# Designing a minibinder against bacillithiol transferase BstA

The starting design is a 65-residue helical minibinder that meets its target, the bacillithiol transferase BstA, with its second helix and its C-terminal tail.

Target sequence: MDNLEEKKYPIGKFQHPEKISDEEIVDHIKILKNFPKKLKHLVENLTDEQLDTPYRKGGWKIRQLIHHLADSHMNSFIRFKLALTEENPSIKTFDEKQWAELQDSFSMDIDSSLKILDGLHKRWVYELKCLTNKEFDHTFYHPEKKINISLKENLALYSWHCNHHLAHIKNLIKEKNWK

Starting design: MTLEEILERMTPFERYYYLRYARAGGDPETLRAMLEAVKDGDTARRIYLVNKMPEYFGDDFPFNN

Predicted structure:
């Protein structure tokens, strides 16, 4: 029996941590640092037919997922800077489903988003290495969830987000025997 | 200023690698210079010194990459 939940959450749902150690912060930063190269290696030789294959039934095509990574990570990086420069700012949420249906997400070659992720993650990792504990405790307000989210929690979330979507792509490649 | 106070001024990245480097018998002059750079708020010096510490463990983690 096909388990849609396992395909949707191949590494499980994100678990909100209560405490995050220095070691865990460094591990998350390392995941963000290594992510663009891992993604590029995984997808750069895929054909258009392969890129236009959904990662699961009812899911996005790999093409849309790659552009989503660029969009989502750009938004997250901006939220970091807002929380560091303003007092608990309310962030603008975005409708990722509708963004994924825009022409650049649905149809465009992936090279531009791979380049965005490479540059973005270099700047992001540089900033993260420079943050103090006090700065990691800065928050932004998420108006849909109606909660404050610390930068430490948001770092953990995007470390998971990197691995979550890498797993989506890796599992499809393995299932289809694309190597 | 106490060592504890200086460590609290470090970033999590700096503190993690400083402590590991010290415990592994890392270069005493680098360790001392790092504490001075943190005390002085010398960001460029802190970045330079802390980059030596992941390299000691074979971690590909420099600021300039």
């Amino acid at each position: 029996m096909d388990n849609l939940e396992e395909k949707k959450y191949p590494i499980g749902k994100f678990q909100h941590p209560e405490k995050i150690s220095d070691e865990e912060i460094v591990d998350h930063i390392k995941i963000l640092k290594n992510f663009p190269k891992k993604l590029k290696h995984l997808v750069e030789n895929l054909t258009d037919e392969q890129l236009d294959t959904p990662y699961r039934k009812g899911g996005w095509k790999i093409r849309q997922l790659i552009h989503h990574l660029a969009d989502s990570h750009m938004n997250s990086f901006i939220r970091f800077k807002l929380a560091l420069t303003e007092e608990n700012p309310s962030i603008k949420t975005f409708d990722e489903k509708q963004w994924a249906e825009l022409q650049d997400s649905f149809s465009m070659d992936i090279d531009s988003s791979l380049k965005i992720l490479d540059g973005l993650h270099k700047r992001w990792v540089y900033e993260l290495k420079c943050l103090t504990n006090k700065e990691f405790d800065h928050t932004f307000y998420h108006p849909e969830k109606k909660i404050n989210i610390s930068l430490k929690e948001n770092l953990a979330l995007y470390s998971w987000h990197c691995n979550h979507h890498l797993a989506h792509i890796k599992n499809l490649i393995k299932e289809k025997n694309w190597k | 200023m106490t060592l504890e106070e200086i460590l609290e001024r470090m970033t999590p990245f700096e503190r993690y690698y400083y402590l590991r480097y010290a415990r592994a018998g890392g270069d005493p002059e680098t360790l001392r210079a790092m504490l001075e750079a943190v005390k002085d708020g010398d960001t460029a010096r802190r970045i330079y010194l802390v980059n030596k510490m992941p390299e000691y463990f074979g971690d590909d983690f420099p600021f300039n990459n």

Just before helix 2, the binder's Thr11 hydrogen-bonds to the backbone of target Lys129. On the helix, Pro12 rests against target Asp22, Ile25, Thr132 and Phe136, while Arg15 forms a salt bridge with Asp22. In the tail, Asp59 and Asp60 pair with target Lys30 and Lys33, and Phe61 and Phe63 both lie against target Lys129.

All structures and binding outcomes here are computed, not measured. Each variant mutates the reference, meaning the best binder so far, and is compared with it.

## The start of helix 2 and the tail

Problem: Is the Pro12→Asp, Phe61→Leu variant predicted to be a stronger binder?

Solution: No, it is predicted to be far weaker. The model cannot place it reliably, so its contacts are unknown. A charge beside target Asp22 and Ile25 could hurt, as could losing the ring at 61, but the two effects cannot be separated.

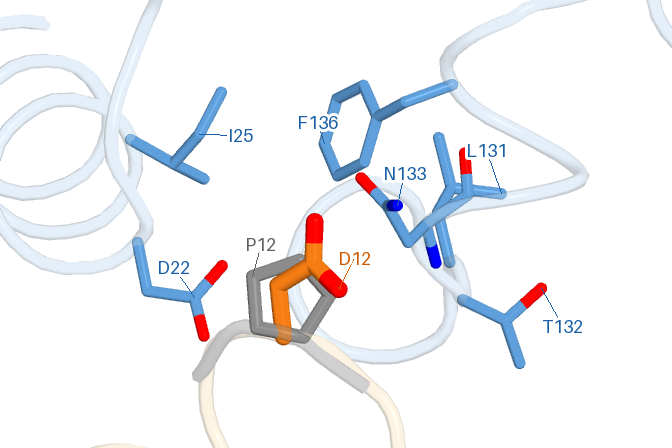
Pro12→Asp near target Asp22, Ile25 and Phe136, with the old side chain gray, the new one orange and target residues blue. These views use one predicted model apiece and draw its polar contacts as dashes; the text follows the consensus of the predictions, so the two can differ.

Problem: In which direction do Ile47→Met and Phe63→Tyr shift predicted affinity?

Solution: Neither; affinity is likely about unchanged. Met47, on helix 4, reaches target Lys129, where isoleucine only grazed Tyr126. Tyr63 leaves the phenylalanine's site on target Tyr126, Lys129 and Cys130, and Asp60 loses its salt bridge. Gains and losses may cancel, and the reference stays.

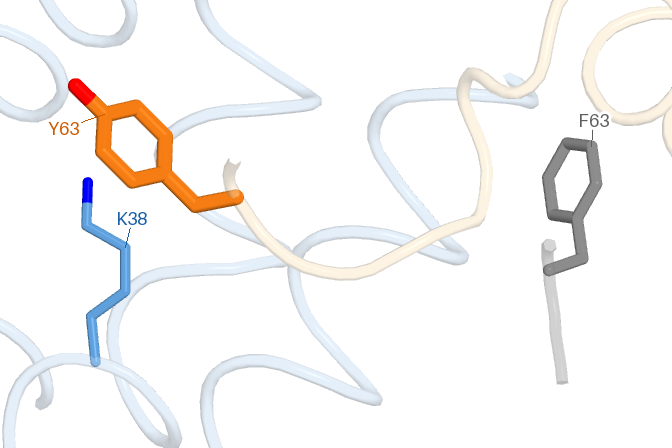
Phe63→Tyr near target Lys38, with the old binder overlaid on the new pose.

Problem: Would Pro12→Val strengthen the modelled grip on the target?

Solution: Yes, it strengthens predicted binding and becomes the reference. Val12 keeps proline's contacts, adds target Asn133, and forms a backbone hydrogen bond with target Leu131. Unlike proline, valine has a backbone NH to donate, which plausibly explains the gain despite the loss of Asp60's salt bridge.

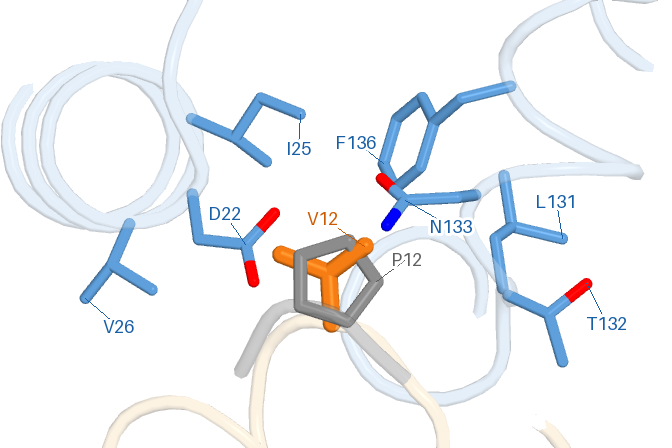
Pro12→Val among target Asp22, Ile25, Leu131, Asn133 and Phe136.

Problem: Is the Phe63→Trp, Asn64→Glu variant expected to bind more strongly?

Solution: No, it is expected to bind more weakly and is dropped. Both old residues touched target Tyr126, and neither replacement settles against the target. Asp59 also loses its salt bridge to target Lys30. Tryptophan may be too bulky, though the glutamate could equally be responsible.

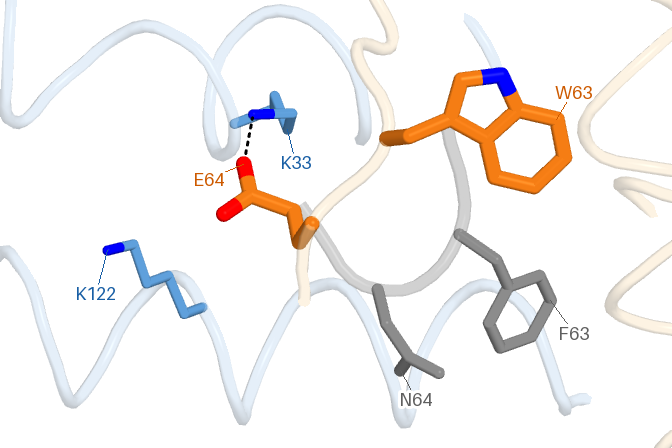
Phe63→Trp and Asn64→Glu near target Lys33 and Lys122, with the old binder overlaid on the new pose.

## Further along helix 2 and the middle of the tail

Problem: Which way do Leu19→Arg and Pro62→Ser move predicted affinity?

Solution: Upward; affinity likely rises, and both mutations are carried forward. Leu19 made no lasting contact, whereas Arg19 brushes target Asp22, bringing positive charge near an acid. Ser62 preserves proline's backbone hydrogen bond to target Lys129, and Asp60 regains its salt bridge. Either mutation could be contributing.

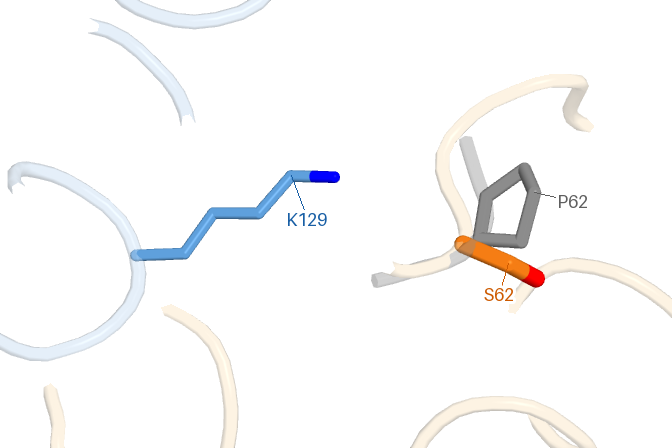
Pro62→Ser beside target Lys129.

Problem: Would Arg19→Asn tighten the predicted grip?

Solution: No, it weakens the modelled grip, so Arg19 stays. The shorter, neutral asparagine does not reach target Asp22. Other contacts shift both ways, including the loss of Arg15's hydrogen bond to target Asn133. A long, positive side chain seems useful even at this edge.

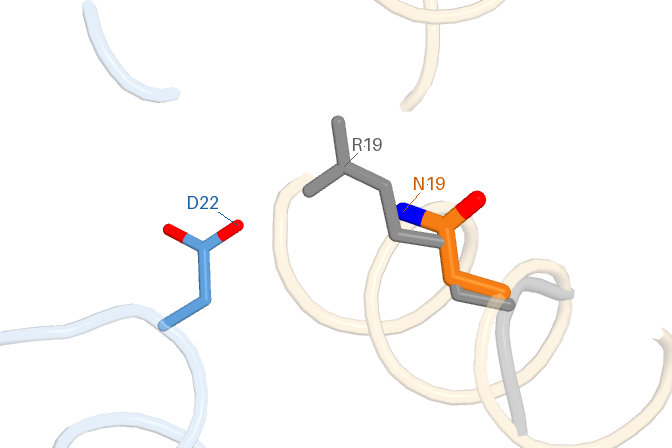
Arg19→Asn near target Asp22.

Problem: Is the Asp60→Glu, Phe63→Thr variant a stronger binder in the model?

Solution: No, it is predicted to be much weaker and is discarded. Glu60 keeps the charge but loses both the salt bridge and the backbone hydrogen bond to target Lys33. Thr63 only skims target Tyr126, giving up Lys129 and Cys130. Both losses may matter.

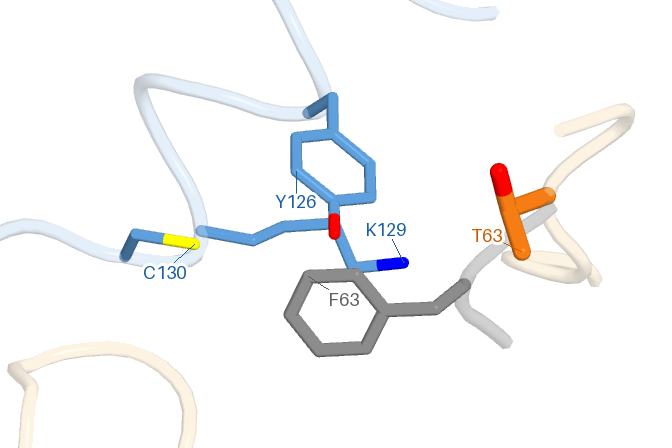
Phe63→Thr beside target Tyr126, Lys129 and Cys130.

Problem: In which direction do Arg15→Gln and Tyr16→Phe shift computed affinity?

Solution: Downward; affinity likely drops, and the reference stays. Gln15 loses arginine's salt bridge to target Asp22 and its hydrogen bond to Asn133. Phe16 lies against target Glu23 and Val26, just as tyrosine did. The visible loss is at 15, but the missing hydroxyl at 16 may also count.

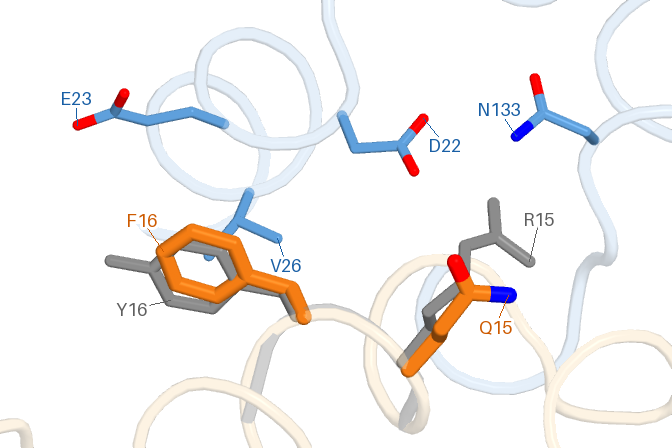
Arg15→Gln and Tyr16→Phe with target Asp22, Glu23, Val26 and Asn133.

## Around the target's lysines

Problem: Would Thr11→Arg with Phe61→Tyr strengthen the modelled grip?

Solution: No, predicted binding weakens sharply, and neither is kept. Arg11 hydrogen-bonds to the backbone of target Cys130 instead of Lys129. Phe61 nestled among target Val26, Ile29, Lys30, Lys33 and Lys129, but Tyr61 leaves that site, and the tail's salt bridges break. The hydroxyl may fit poorly there, though Arg11 could share the blame.

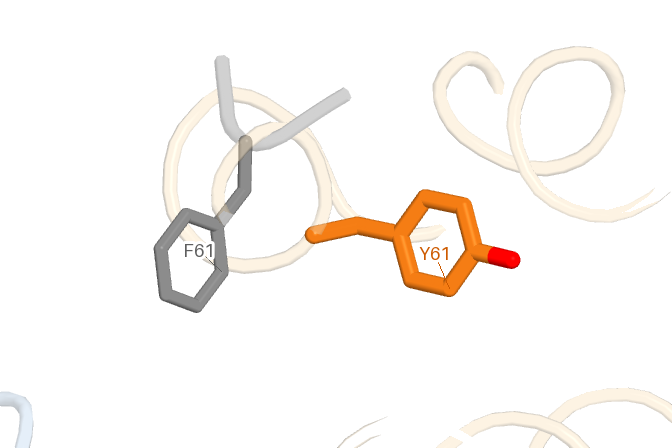
Phe61→Tyr, with the old binder overlaid on the new pose.

Problem: Is the Phe61→Arg variant predicted to be a stronger binder?

Solution: No, it is predicted to be far weaker, so Phe61 stays. Arg61 finds no stable contact, and Asp60 loses its backbone bond to target Lys33. The site combines nonpolar residues with lysines, whose hydrocarbon stems can cradle a ring but whose tips would likely repel arginine.

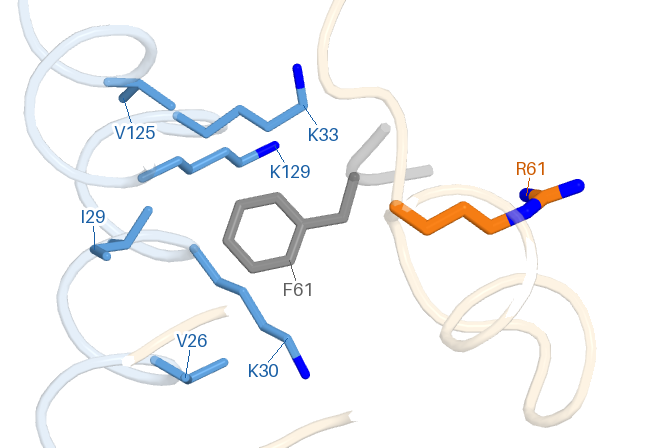
Phe61→Arg near target Val26, Ile29, Lys30, Lys33 and Lys129.

Problem: Which way does Asp59→Trp move predicted affinity?

Solution: Steeply downward; affinity likely falls, and Asp59 is retained. Tryptophan leans on target Lys30 but cannot replace the salt bridge, and neighboring Asp60 loses its bonds to target Lys33. The bulky ring probably disturbs this whole stretch of the tail.

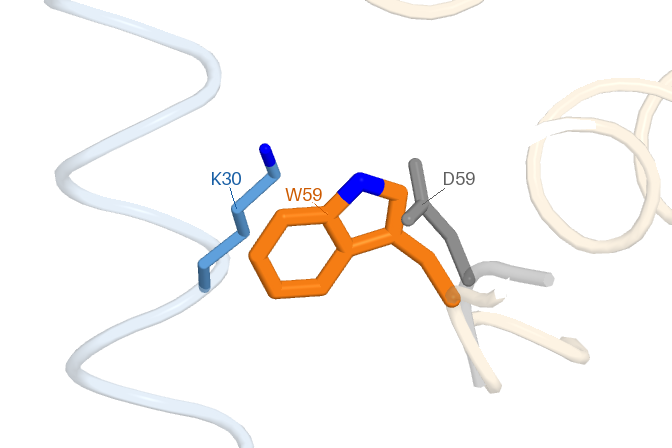
Asp59→Trp beside target Lys30.

Problem: Would Phe13→Asp strengthen the computed grip?

Solution: No, it greatly weakens predicted binding and is dropped. Like the phenylalanine, Asp13 touches target Lys129, and it even adds a salt bridge. However, Ser62 loses its backbone bond to that lysine. The new charge pair apparently cannot make up for the ring's nonpolar surface.

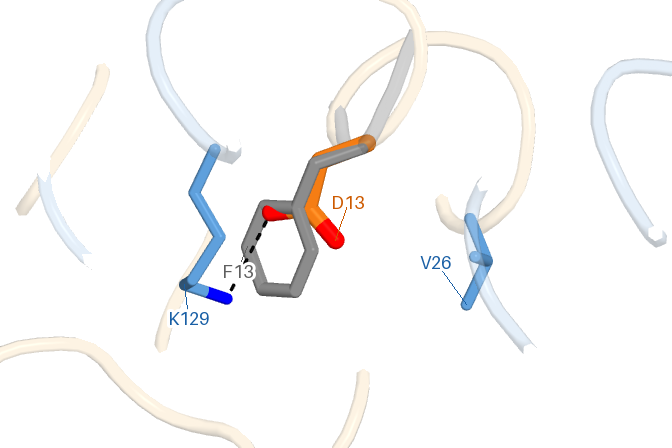
Phe13→Asp near target Val26 and Lys129.

Problem: Is the Arg15→Gln, Phe61→Ile variant expected to bind more strongly?

Solution: No, it is expected to bind about as well, so the reference stays. Gln15 again gives up arginine's bonds. Ile61 holds onto target Ile29, Lys30 and Lys33 and keeps the backbone bond to Lys129, while the binder's Tyr17 gains a hydrogen bond to target Lys30. In this combination, neither Arg15 nor a ring at 61 appears essential.

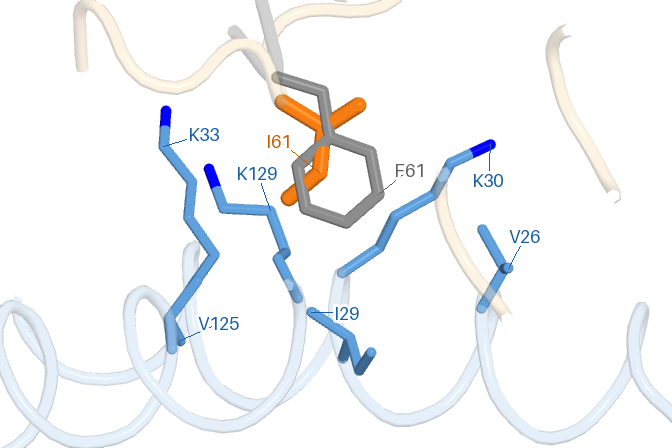
Phe61→Ile among target Val26, Ile29, Lys30, Lys33 and Lys129.

## Helix 4, helix 2 and the tip of the tail

Problem: In which direction does Tyr48→Phe shift predicted affinity?

Solution: Neither; affinity likely stays about level, and Tyr48 remains. Neither ring at this helix 4 position engages the target, so the hydroxyl probably matters little.

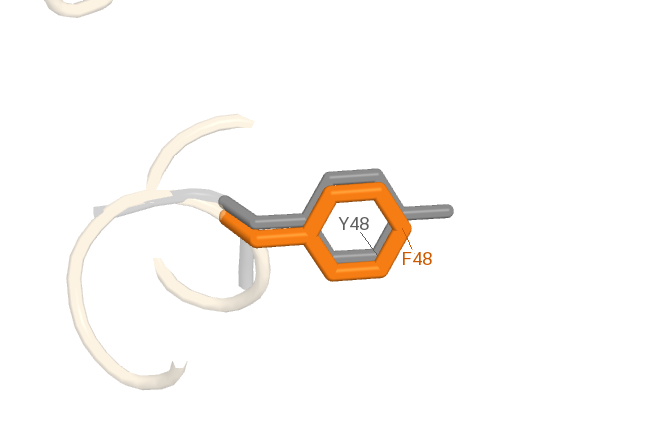
Tyr48→Phe in the binder.

Problem: Would Ile47→Tyr with Asn64→Tyr improve the modelled grip?

Solution: No, the predicted grip weakens, and both are dropped. Tyr47 only grazes target Tyr126, as isoleucine did, and position 64 remains off the target. The added rings gain nothing, while Phe61 stops resting against target Lys129, which may account for the decline.

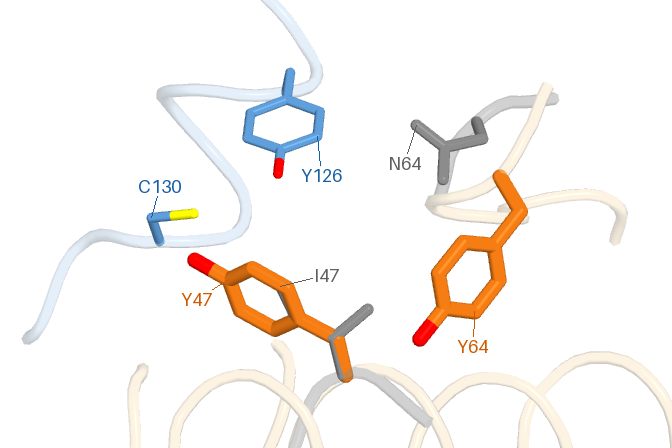
Ile47→Tyr and Asn64→Tyr near target Tyr126 and Cys130.

Problem: Is the Val12→Ile variant a stronger binder in the model?

Solution: No, it is predicted to bind about as well, and Val12 stays. Isoleucine keeps the same target neighbors and the backbone bond to Leu131, although Arg15 loses its bond to target Asn133. The site seems to accept either branched, nonpolar side chain.

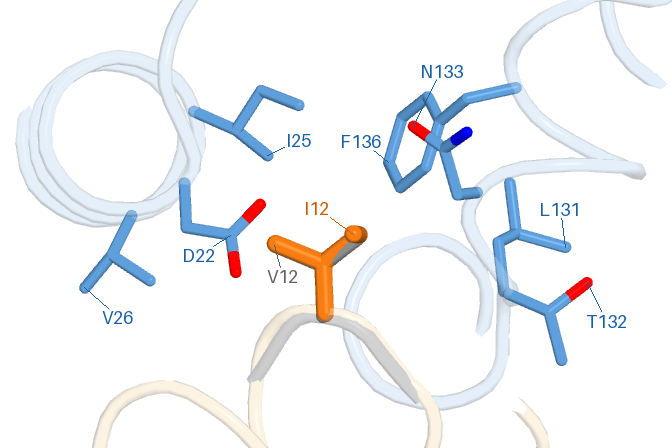
Val12→Ile among target Asp22, Ile25, Leu131, Asn133 and Phe136.

Problem: Which way do Asn64→Met and Asn65→Gln move computed affinity?

Solution: Sharply downward; affinity likely drops, and both asparagines stay. Asn64 was off the target, Asn65 only brushed target Lys33, and neither replacement makes lasting contact. The harm may be indirect: Phe61 loses target Val26 and Lys33, and Ser62 loses its backbone bond to target Lys129.

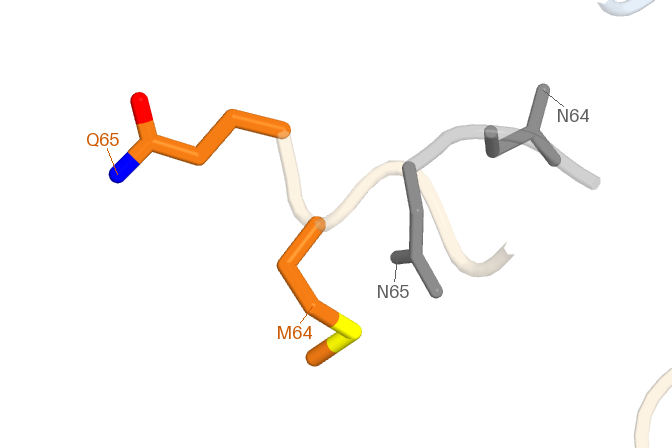
Asn64→Met and Asn65→Gln, with the old binder overlaid on the new pose.

Problem: Would Tyr18→Phe with Pro54→Val strengthen the predicted grip?

Solution: Yes, it strengthens modelled binding, and both are kept. Neither position, on helices 2 and 4 respectively, engages the target before or after, and Asp59 loses its salt bridge to target Lys30. The contacts do not explain the gain, which might arise within the binder's own fold.

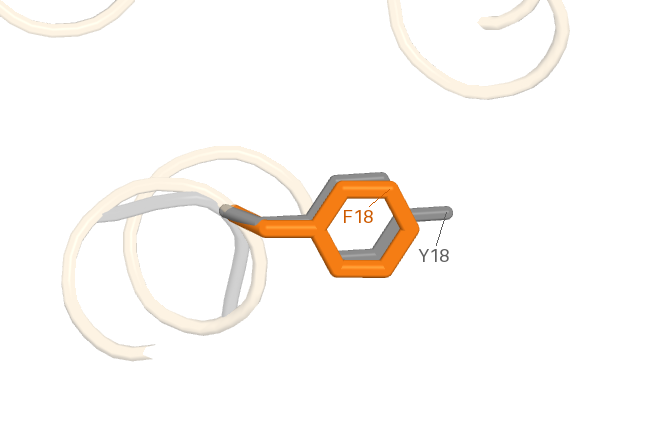
Tyr18→Phe in the binder.

## What the target wants from a binder

The best design carries Pro12→Val, Tyr18→Phe, Leu19→Arg, Pro54→Val and Pro62→Ser. It is predicted to bind far better than the start, with a confidently modelled interface.

Final design: MTLEEILERMTVFERYYFRRYARAGGDPETLRAMLEAVKDGDTARRIYLVNKMVEYFGDDFSFNN

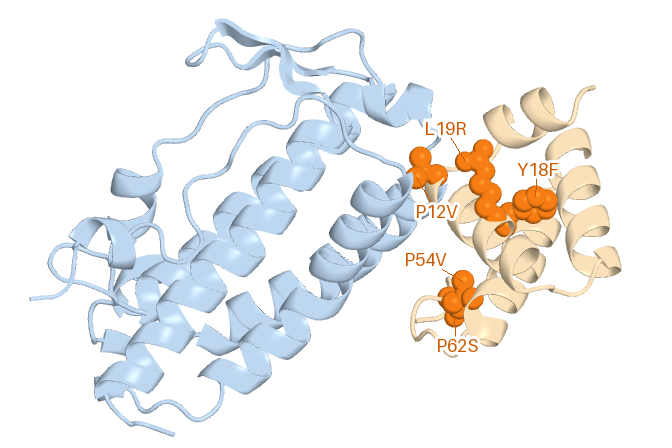
The final complex, with the target pale blue, the binder pale orange and side chains that differ from the start as orange spheres.

Around binder helix 2, the predictions favor valine or isoleucine at 12, with a backbone NH free to bond to target Leu131. They prefer phenylalanine to aspartate at 13, against target Lys129, and arginine to asparagine at 19, near target Asp22. Thr11, Arg15 and Tyr16 complete this patch, though Arg15 is replaceable in one combination.

In the tail, they favor a nonpolar residue at 61, either phenylalanine or possibly isoleucine, among target Ile29 and the lysines. Asp60 pairs with target Lys33, the backbone at 62 bonds to target Lys129, and Phe63 covers target Tyr126 and Cys130.

The predictions argue against charge at 13 or 61 and against tryptophan at 59, even though Asp59's salt bridge appears dispensable. They also suggest caution at the tail's tip: every variant that changes Asn64 is predicted to bind worse, although each carries a second mutation.